# Binder variants against a MarR family regulator

The target is a bacterial MarR family EPS-associated transcriptional regulator.

Target sequence: MSPTQREFVKYKVLKAIEHNPNASQRELAKNLGVSLGSVNYCVKALVEKGFIKVENFIKSDNKKSYSYFITPRGVVEKGEITAQFLKTKMAEYDLLKAEISALKAEVADQTSAQD

Starting minibinder: PPPNSPAGLKRRRDRALFTLVFYYSRGNPEARRVVDEMDAAGYRDLTPEQVDYFVSLAEAIAAQ

This is the structural model for those sequences.
Amino acid sequence: MSPTQREFVKYKVLKAIEHNPNASQRELAKNLGVSLGSVNYCVKALVEKGFIKVENFIKSDNKKSYSYFITPRGVVEKGEITAQFLKTKMAEYDLLKAEISALKAEVADQTSAQD
Amino acid sequence: PPPNSPAGLKRRRDRALFTLVFYYSRGNPEARRVVDEMDAAGYRDLTPEQVDYFVSLAEAIAAQ
Repeated sequence: MSPTQREFVKYKVLKAIEHNPNASQRELAKNLGVSLGSVNYCVKALVEKGFIKVENFIKSDNKKSYSYFITPRGVVEKGEITAQFLKTKMAEYDLLKAEISALKAEVADQTSAQD
Repeated sequence: PPPNSPAGLKRRRDRALFTLVFYYSRGNPEARRVVDEMDAAGYRDLTPEQVDYFVSLAEAIAAQ
């Protein structure tokens, strides 16, 4: 998985946990359209960095379950990733805007030349 | 919800954190120090007194 894809998965996992701390890793994988293994690696890395915490509890059927909680450091990390993605998207927008302007000029020149 | 209810405390705590993150993003390093302090204090289990403390720090930073 590319570094950009890993950052995208990290951002989406942090955002998902912030909105639903009780989501399972399988639910995260399904919702994000990535493999369960990718989610597992991402979650382990986020826990190691202190961006999320894991809480274990026993369900009524005696099965273990997990809840994920974003930490203050995780909120900072999410904000930094969001800012980086915004910067990237603004650069893409500027490039696309320049391409459209060039095409508009080309069409205008073609129209003038057809006299 | 009431400000000292469980839901009210959570809302006040989360708002303080978002304020601190905002001012950190604007170049205030003291805001980051307070974020780290909230994390070290056990963010999920802050007492009402701790919530008041961090809210007051966030408000002081915002007033600069």

None of these binders was made or tested, so all structures and outcomes are computed predictions.

## 1. D39S

Asp39, in the binder's second helix, rests against the target's Pro72 and Arg73. With the starting design as the reference, how does a small, neutral serine compare?

Result: The variant ranks worse and is set aside. It has no reliably modelled position on the target, so its contacts are unknown. Serine probably gives up both some packing and a negative charge that suits Arg73.

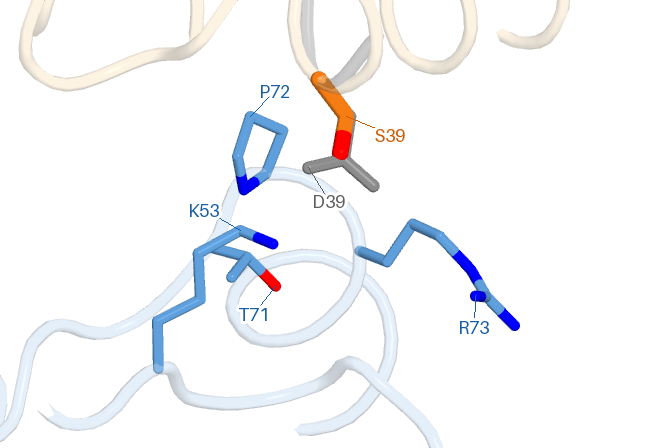
D39S overlaid on the reference pose, with the old side chain gray, the new one orange, and target Lys53, Thr71, Pro72 and Arg73 blue. Dashes in these pictures mark polar contacts in a single prediction; the text counts only contacts that most of the models share.

## 2. Y43F

The binder's loop residue Tyr43 lies against target Pro72. What happens if it keeps its ring but loses its hydroxyl?

Result: Y43F underperforms in silico, and Tyr43 stays. No dependable complex emerges. Aromatic rings often pack well against proline, but the hydroxyl seems to matter too, for a reason the Pro72 contact does not explain.

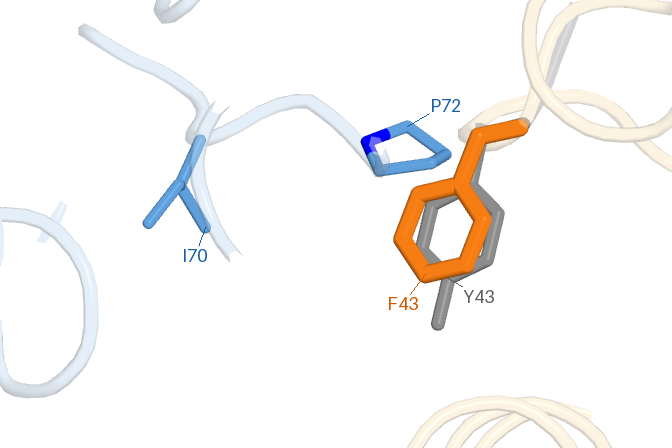
Y43F superimposed on the reference pose, beside target Ile70 and Pro72.

## 3. R44E

Arg44, in the same binder loop, forms a salt bridge with target Glu55 and leans on target Phe69. What does reversing its charge do?

Result: The change is predicted to weaken binding and is dropped. The binder's placement becomes uncertain, plausibly because an attraction to Glu55 gives way to repulsion between two acids.

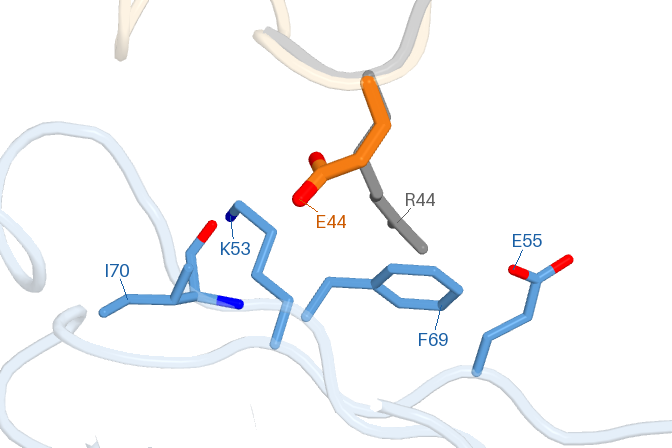
R44E overlaid on the reference pose, with target Lys53, Glu55, Phe69 and Ile70.

## 4. R44G

Glycine removes the side chain with which binder Arg44 reaches target Glu55 and Phe69. How does this uncharged replacement fare?

Result: R44G is inferior by the score, so Arg44 remains. The model finds no convincing arrangement. Since glycine adds no repelling charge, the loss of arginine's own contacts is a likely cause, though a looser loop could contribute.

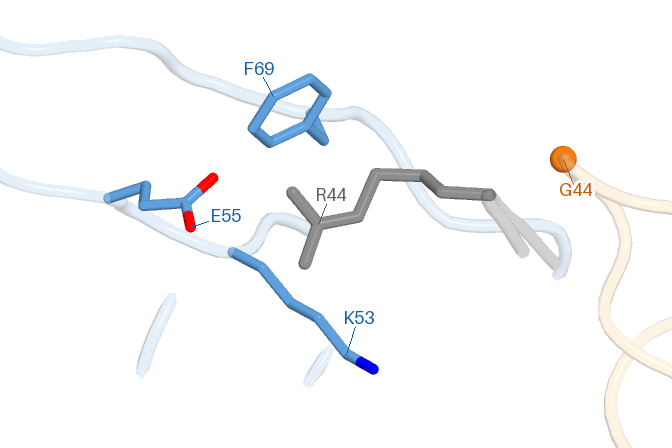
R44G near target Lys53, Glu55 and Phe69.

## 5. D39E

Glutamate keeps the charge of binder Asp39 and adds one methylene group. How does it compare beside target Pro72 and Arg73?

Result: It ranks worse than the reference and is not kept. With no trustworthy complex to inspect, the reason is an inference: charge alone seems insufficient, and aspartate's shorter reach may position the carboxylate more suitably.

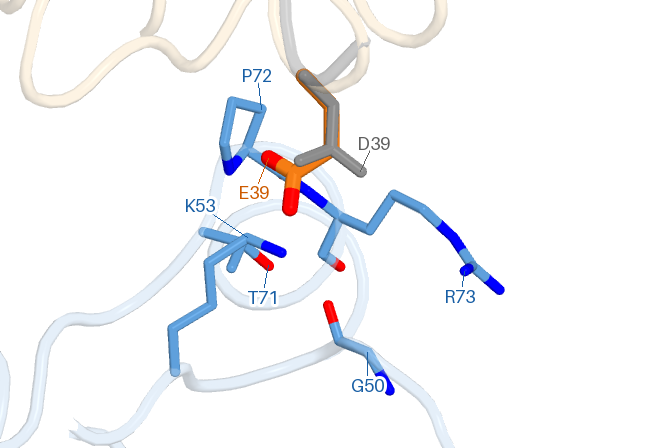
D39E laid over the reference pose, with target Gly50, Lys53, Thr71, Pro72 and Arg73.

## 6. T19I

Thr19, in the binder's first helix, has no consistent contact with the target. What follows from replacing it with isoleucine, similarly branched but nonpolar?

Result: Predicted binding weakens, and Thr19 is retained. The variant cannot be placed with confidence. The contacts do not explain this, although an indirect effect on the binder's own structure is possible.

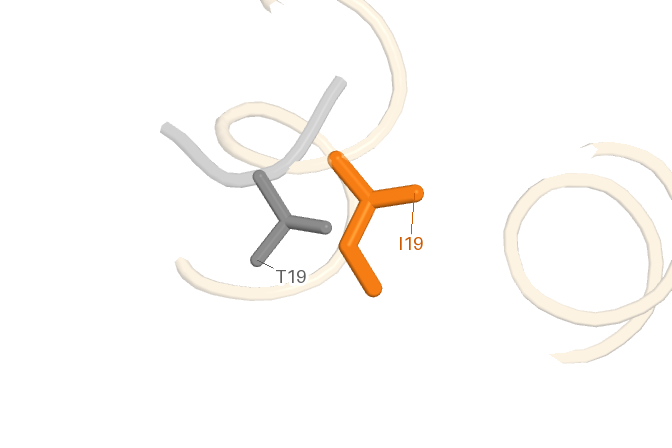
T19I, with no target residue near enough to be drawn.

## 7. M38L

Met38, in the binder's second helix, only grazes target Pro72. How does leucine, another hydrophobic residue of similar size, perform?

Result: The variant underperforms in silico and is discarded. Its binding geometry is unresolved. So faint a contact explains little, but flexible methionine may fit its surroundings in a way that branched leucine cannot.

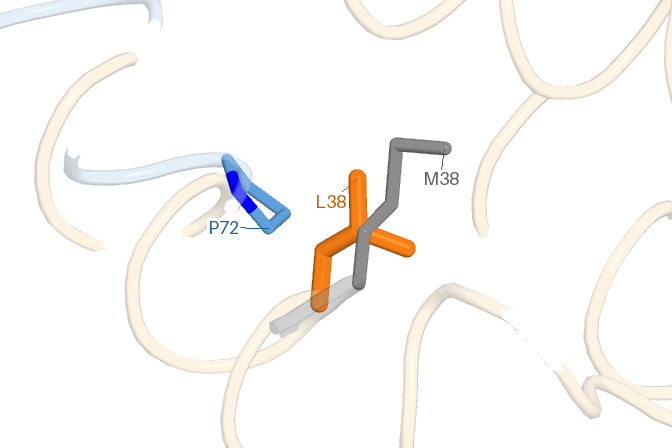
M38L beside target Pro72.

## 8. R32F

The binder's Arg32, also in the second helix, touches target Val76. What is the effect of offering that valine an aromatic ring?

Result: R32F ranks worse, leaving the reference as it was. No clear docking is predicted. Arginine can pack with its hydrocarbon stem while keeping its charged tip in water, which may suit this spot better than a rigid, nonpolar ring.

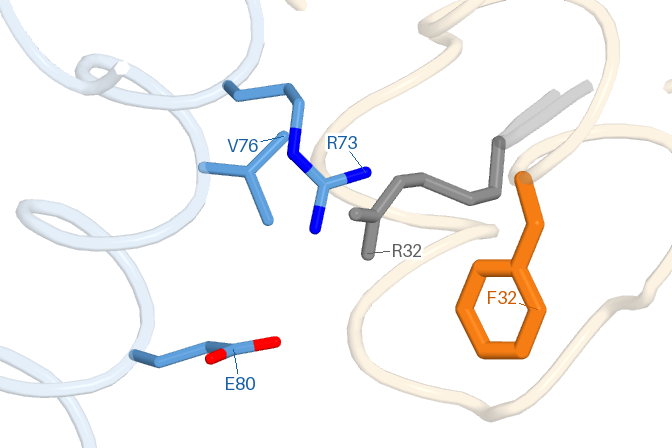
R32F with target Arg73, Val76 and Glu80.

## 9. D39H

Histidine puts a polar, mostly neutral ring where binder Asp39 meets target Pro72 and Arg73. How does this variant rank?

Result: By the score it is inferior, and Asp39 stays. The bound arrangement is again uncertain. Taken together, serine, glutamate and histidine suggest that this position favors a negative charge on a short side chain.

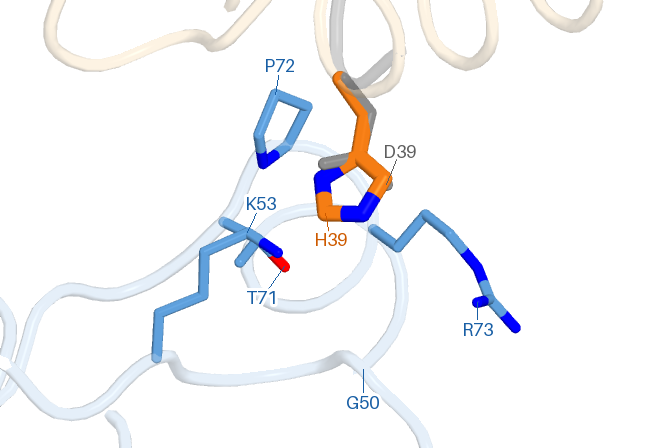
D39H superimposed on the reference pose, with target Gly50, Lys53, Thr71, Pro72 and Arg73.

## 10. D45R

Asp45 follows Arg44 in the binder's loop and makes no lasting contact with the target. What happens when its charge is reversed?

Result: D45R is predicted to strengthen binding, and the variant becomes the reference. Arg45 forms a salt bridge with target Glu55. Removing an acid from the neighborhood of Glu55 may relieve repulsion; this variant alone cannot show whether the bridge adds anything further.

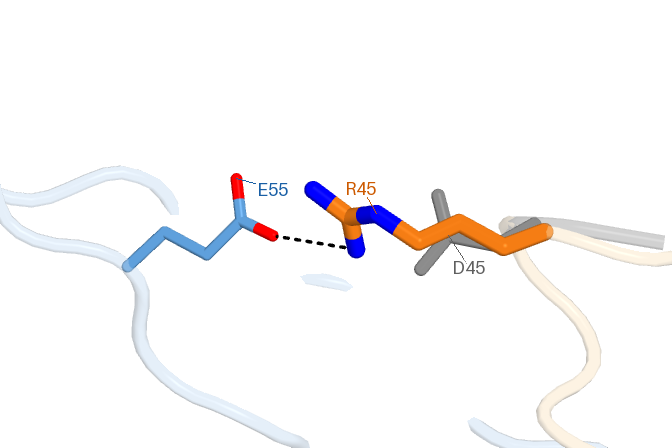
D45R with target Glu55.

## 11. F22R

Phe22, in the binder's first helix, has no regular partner on the target. How does the design respond to arginine here?

Result: The variant ranks far worse, so Phe22 is kept. The model cannot settle on a complex, and target contacts offer no explanation. The ring may support the binder's own fold, a role that a charged side chain would fill poorly.

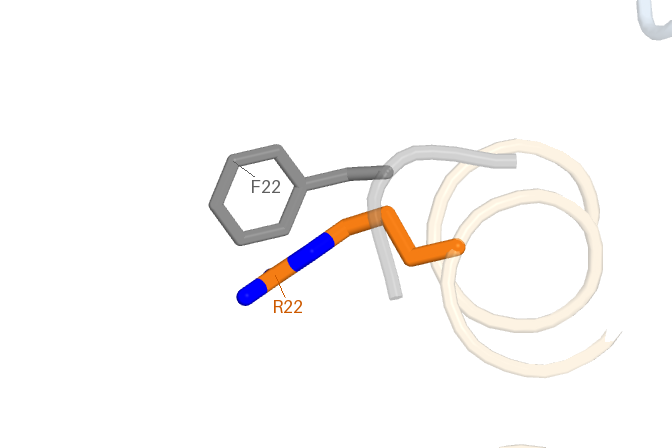
F22R, with no target residue within drawing distance.

## 12. Y43L

Binder Tyr43 presents an aromatic side chain to target Pro72. What does an aliphatic leucine do in its place?

Result: It underperforms by a wide margin in silico and is rejected. No reliable placement is found. Leucine lacks both the flat ring and the hydroxyl, so hydrophobicity alone appears not to reproduce tyrosine's fit.

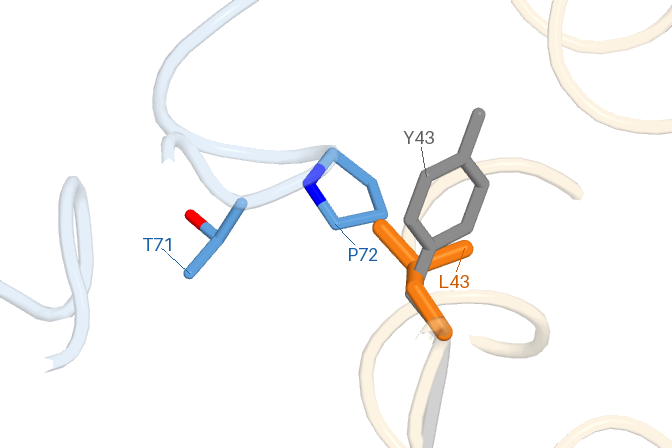
Y43L overlaid on the reference pose, near target Thr71 and Pro72.

## 13. F18Y

Phe18, in the binder's first helix, sits against target Val75. What comes of adding a hydroxyl to its ring?

Result: F18Y outperforms the reference in silico and is carried forward with D45R. Tyr18 keeps the Val75 contact and makes a hydrogen bond to target Glu18. Elsewhere, binder Asp36 gains a salt bridge with target Arg73. The likely benefit is a new polar interaction at no cost in packing, perhaps helped by that bridge.

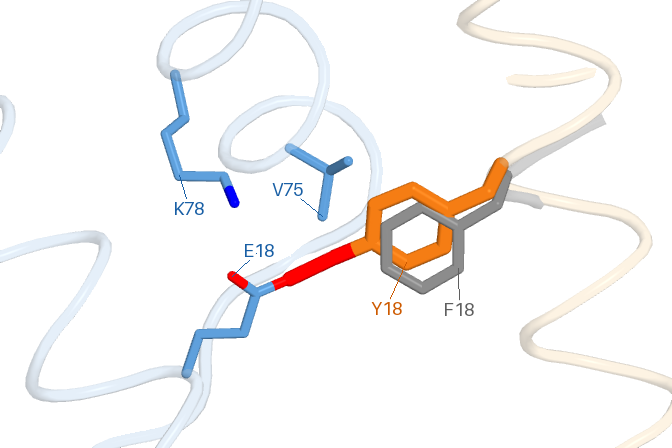
F18Y with target Glu18, Val75 and Lys78.

## 14. Y43H

Histidine is both aromatic and able to form hydrogen bonds. How does it compare with binder Tyr43 against target Pro72?

Result: The change is predicted to weaken binding greatly, and the reference remains D45R+F18Y. The variant's position on the target is in doubt. All three replacements point toward a preference for tyrosine's particular combination of ring size and hydroxyl.

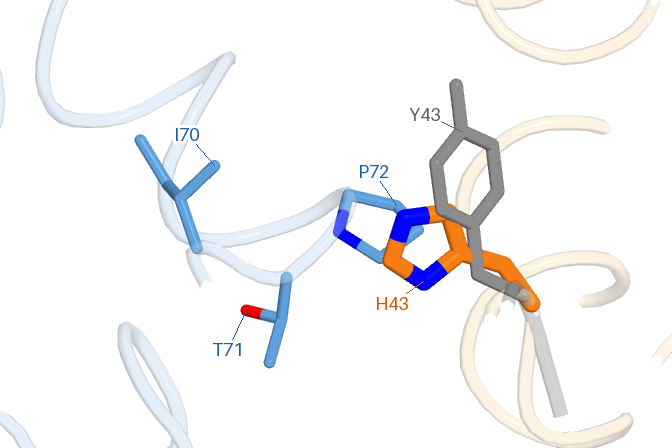
Y43H beside target Ile70, Thr71 and Pro72.

## 15. R45G

In the reference, the binder's loop residue Arg45 forms a salt bridge with target Glu55. What happens when glycine takes its place?

Result: The two designs rank about the same, and the reference keeps Arg45. Gly45 has no persistent target contact. Target Arg73 also loses its bridge to binder Asp36 and its closeness to the like-charged binder Arg32, effects that may offset each other. The tie suggests that D45R helped mainly by removing aspartate.

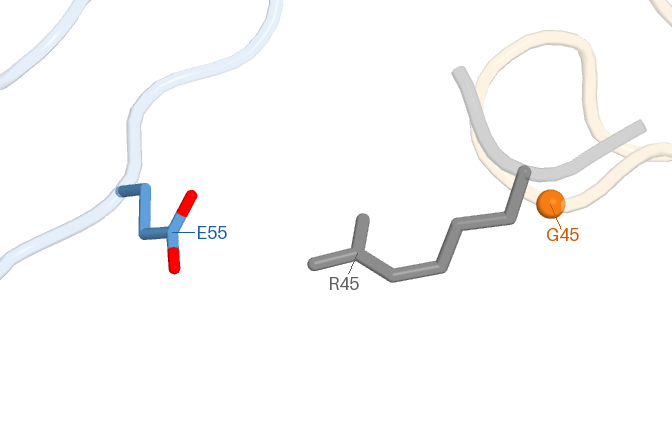
R45G near target Glu55.

## 16. S25L

Ser25, in the binder's first helix, does not consistently touch the target. How does a larger, nonpolar leucine fare?

Result: The variant is superior by the score and becomes the reference. Leu25 nestles against target Gly79 and Glu80. Glycine has no side chain and leaves room on the target's helix, which leucine probably fills. Leucine's greater tendency to form helices may also help.

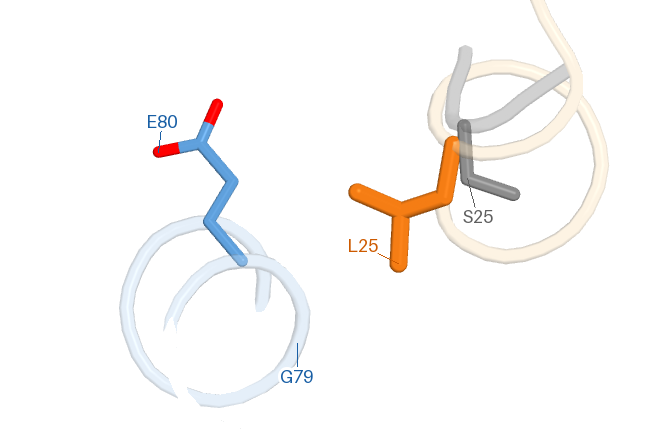
S25L with target Gly79 and Glu80.

## What the target wants from a binder

The best design is D45R+F18Y+S25L, which ranks far better than the start and has a confidently predicted interface.

Final sequence: PPPNSPAGLKRRRDRALYTLVFYYLRGNPEARRVVDEMDAAGYRRLTPEQVDYFVSLAEAIAAQ

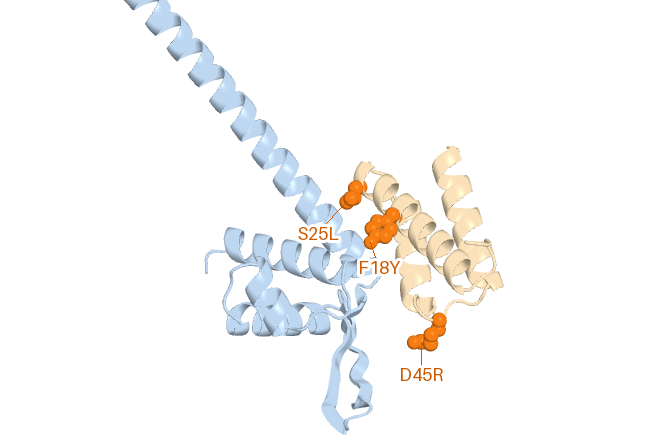
The whole final complex, with the target pale blue, the binder pale orange, and side chains that differ from the start as orange spheres.

The predictions favor a binder that covers the target's helical surface from Pro72 to Glu80. In the binder's first helix, this calls for nonpolar or aromatic side chains: Leu17 on target Pro72 and Val75, Val21 on Val75 and Val76, and Leu25 on Gly79 and Glu80. Tyrosine suits places where an acid borders that surface. Binder Tyr18 touches Val75 while hydrogen bonding to target Glu18, and binder Tyr24 does the same with Val76 and Glu80.

In the binder's second helix, Arg32 lies against target Val76 and Val35 against Pro72, while Asp36 and Asp39 form salt bridges with target Arg73. In the binder's loop, the predictions favor Tyr43 on target Pro72, and Arg44 engaging target Glu55 and Phe69. Position 45 accepts arginine or glycine, and its salt bridge is not among the final design's steady contacts.

The predictions argue against acids at binder positions 44 and 45, and against replacing Asp39 or Tyr43 even with close relatives. They also favor keeping Arg32, along with Thr19, Phe22 and Met38, three binder residues with little or no target contact whose replacements still rank worse.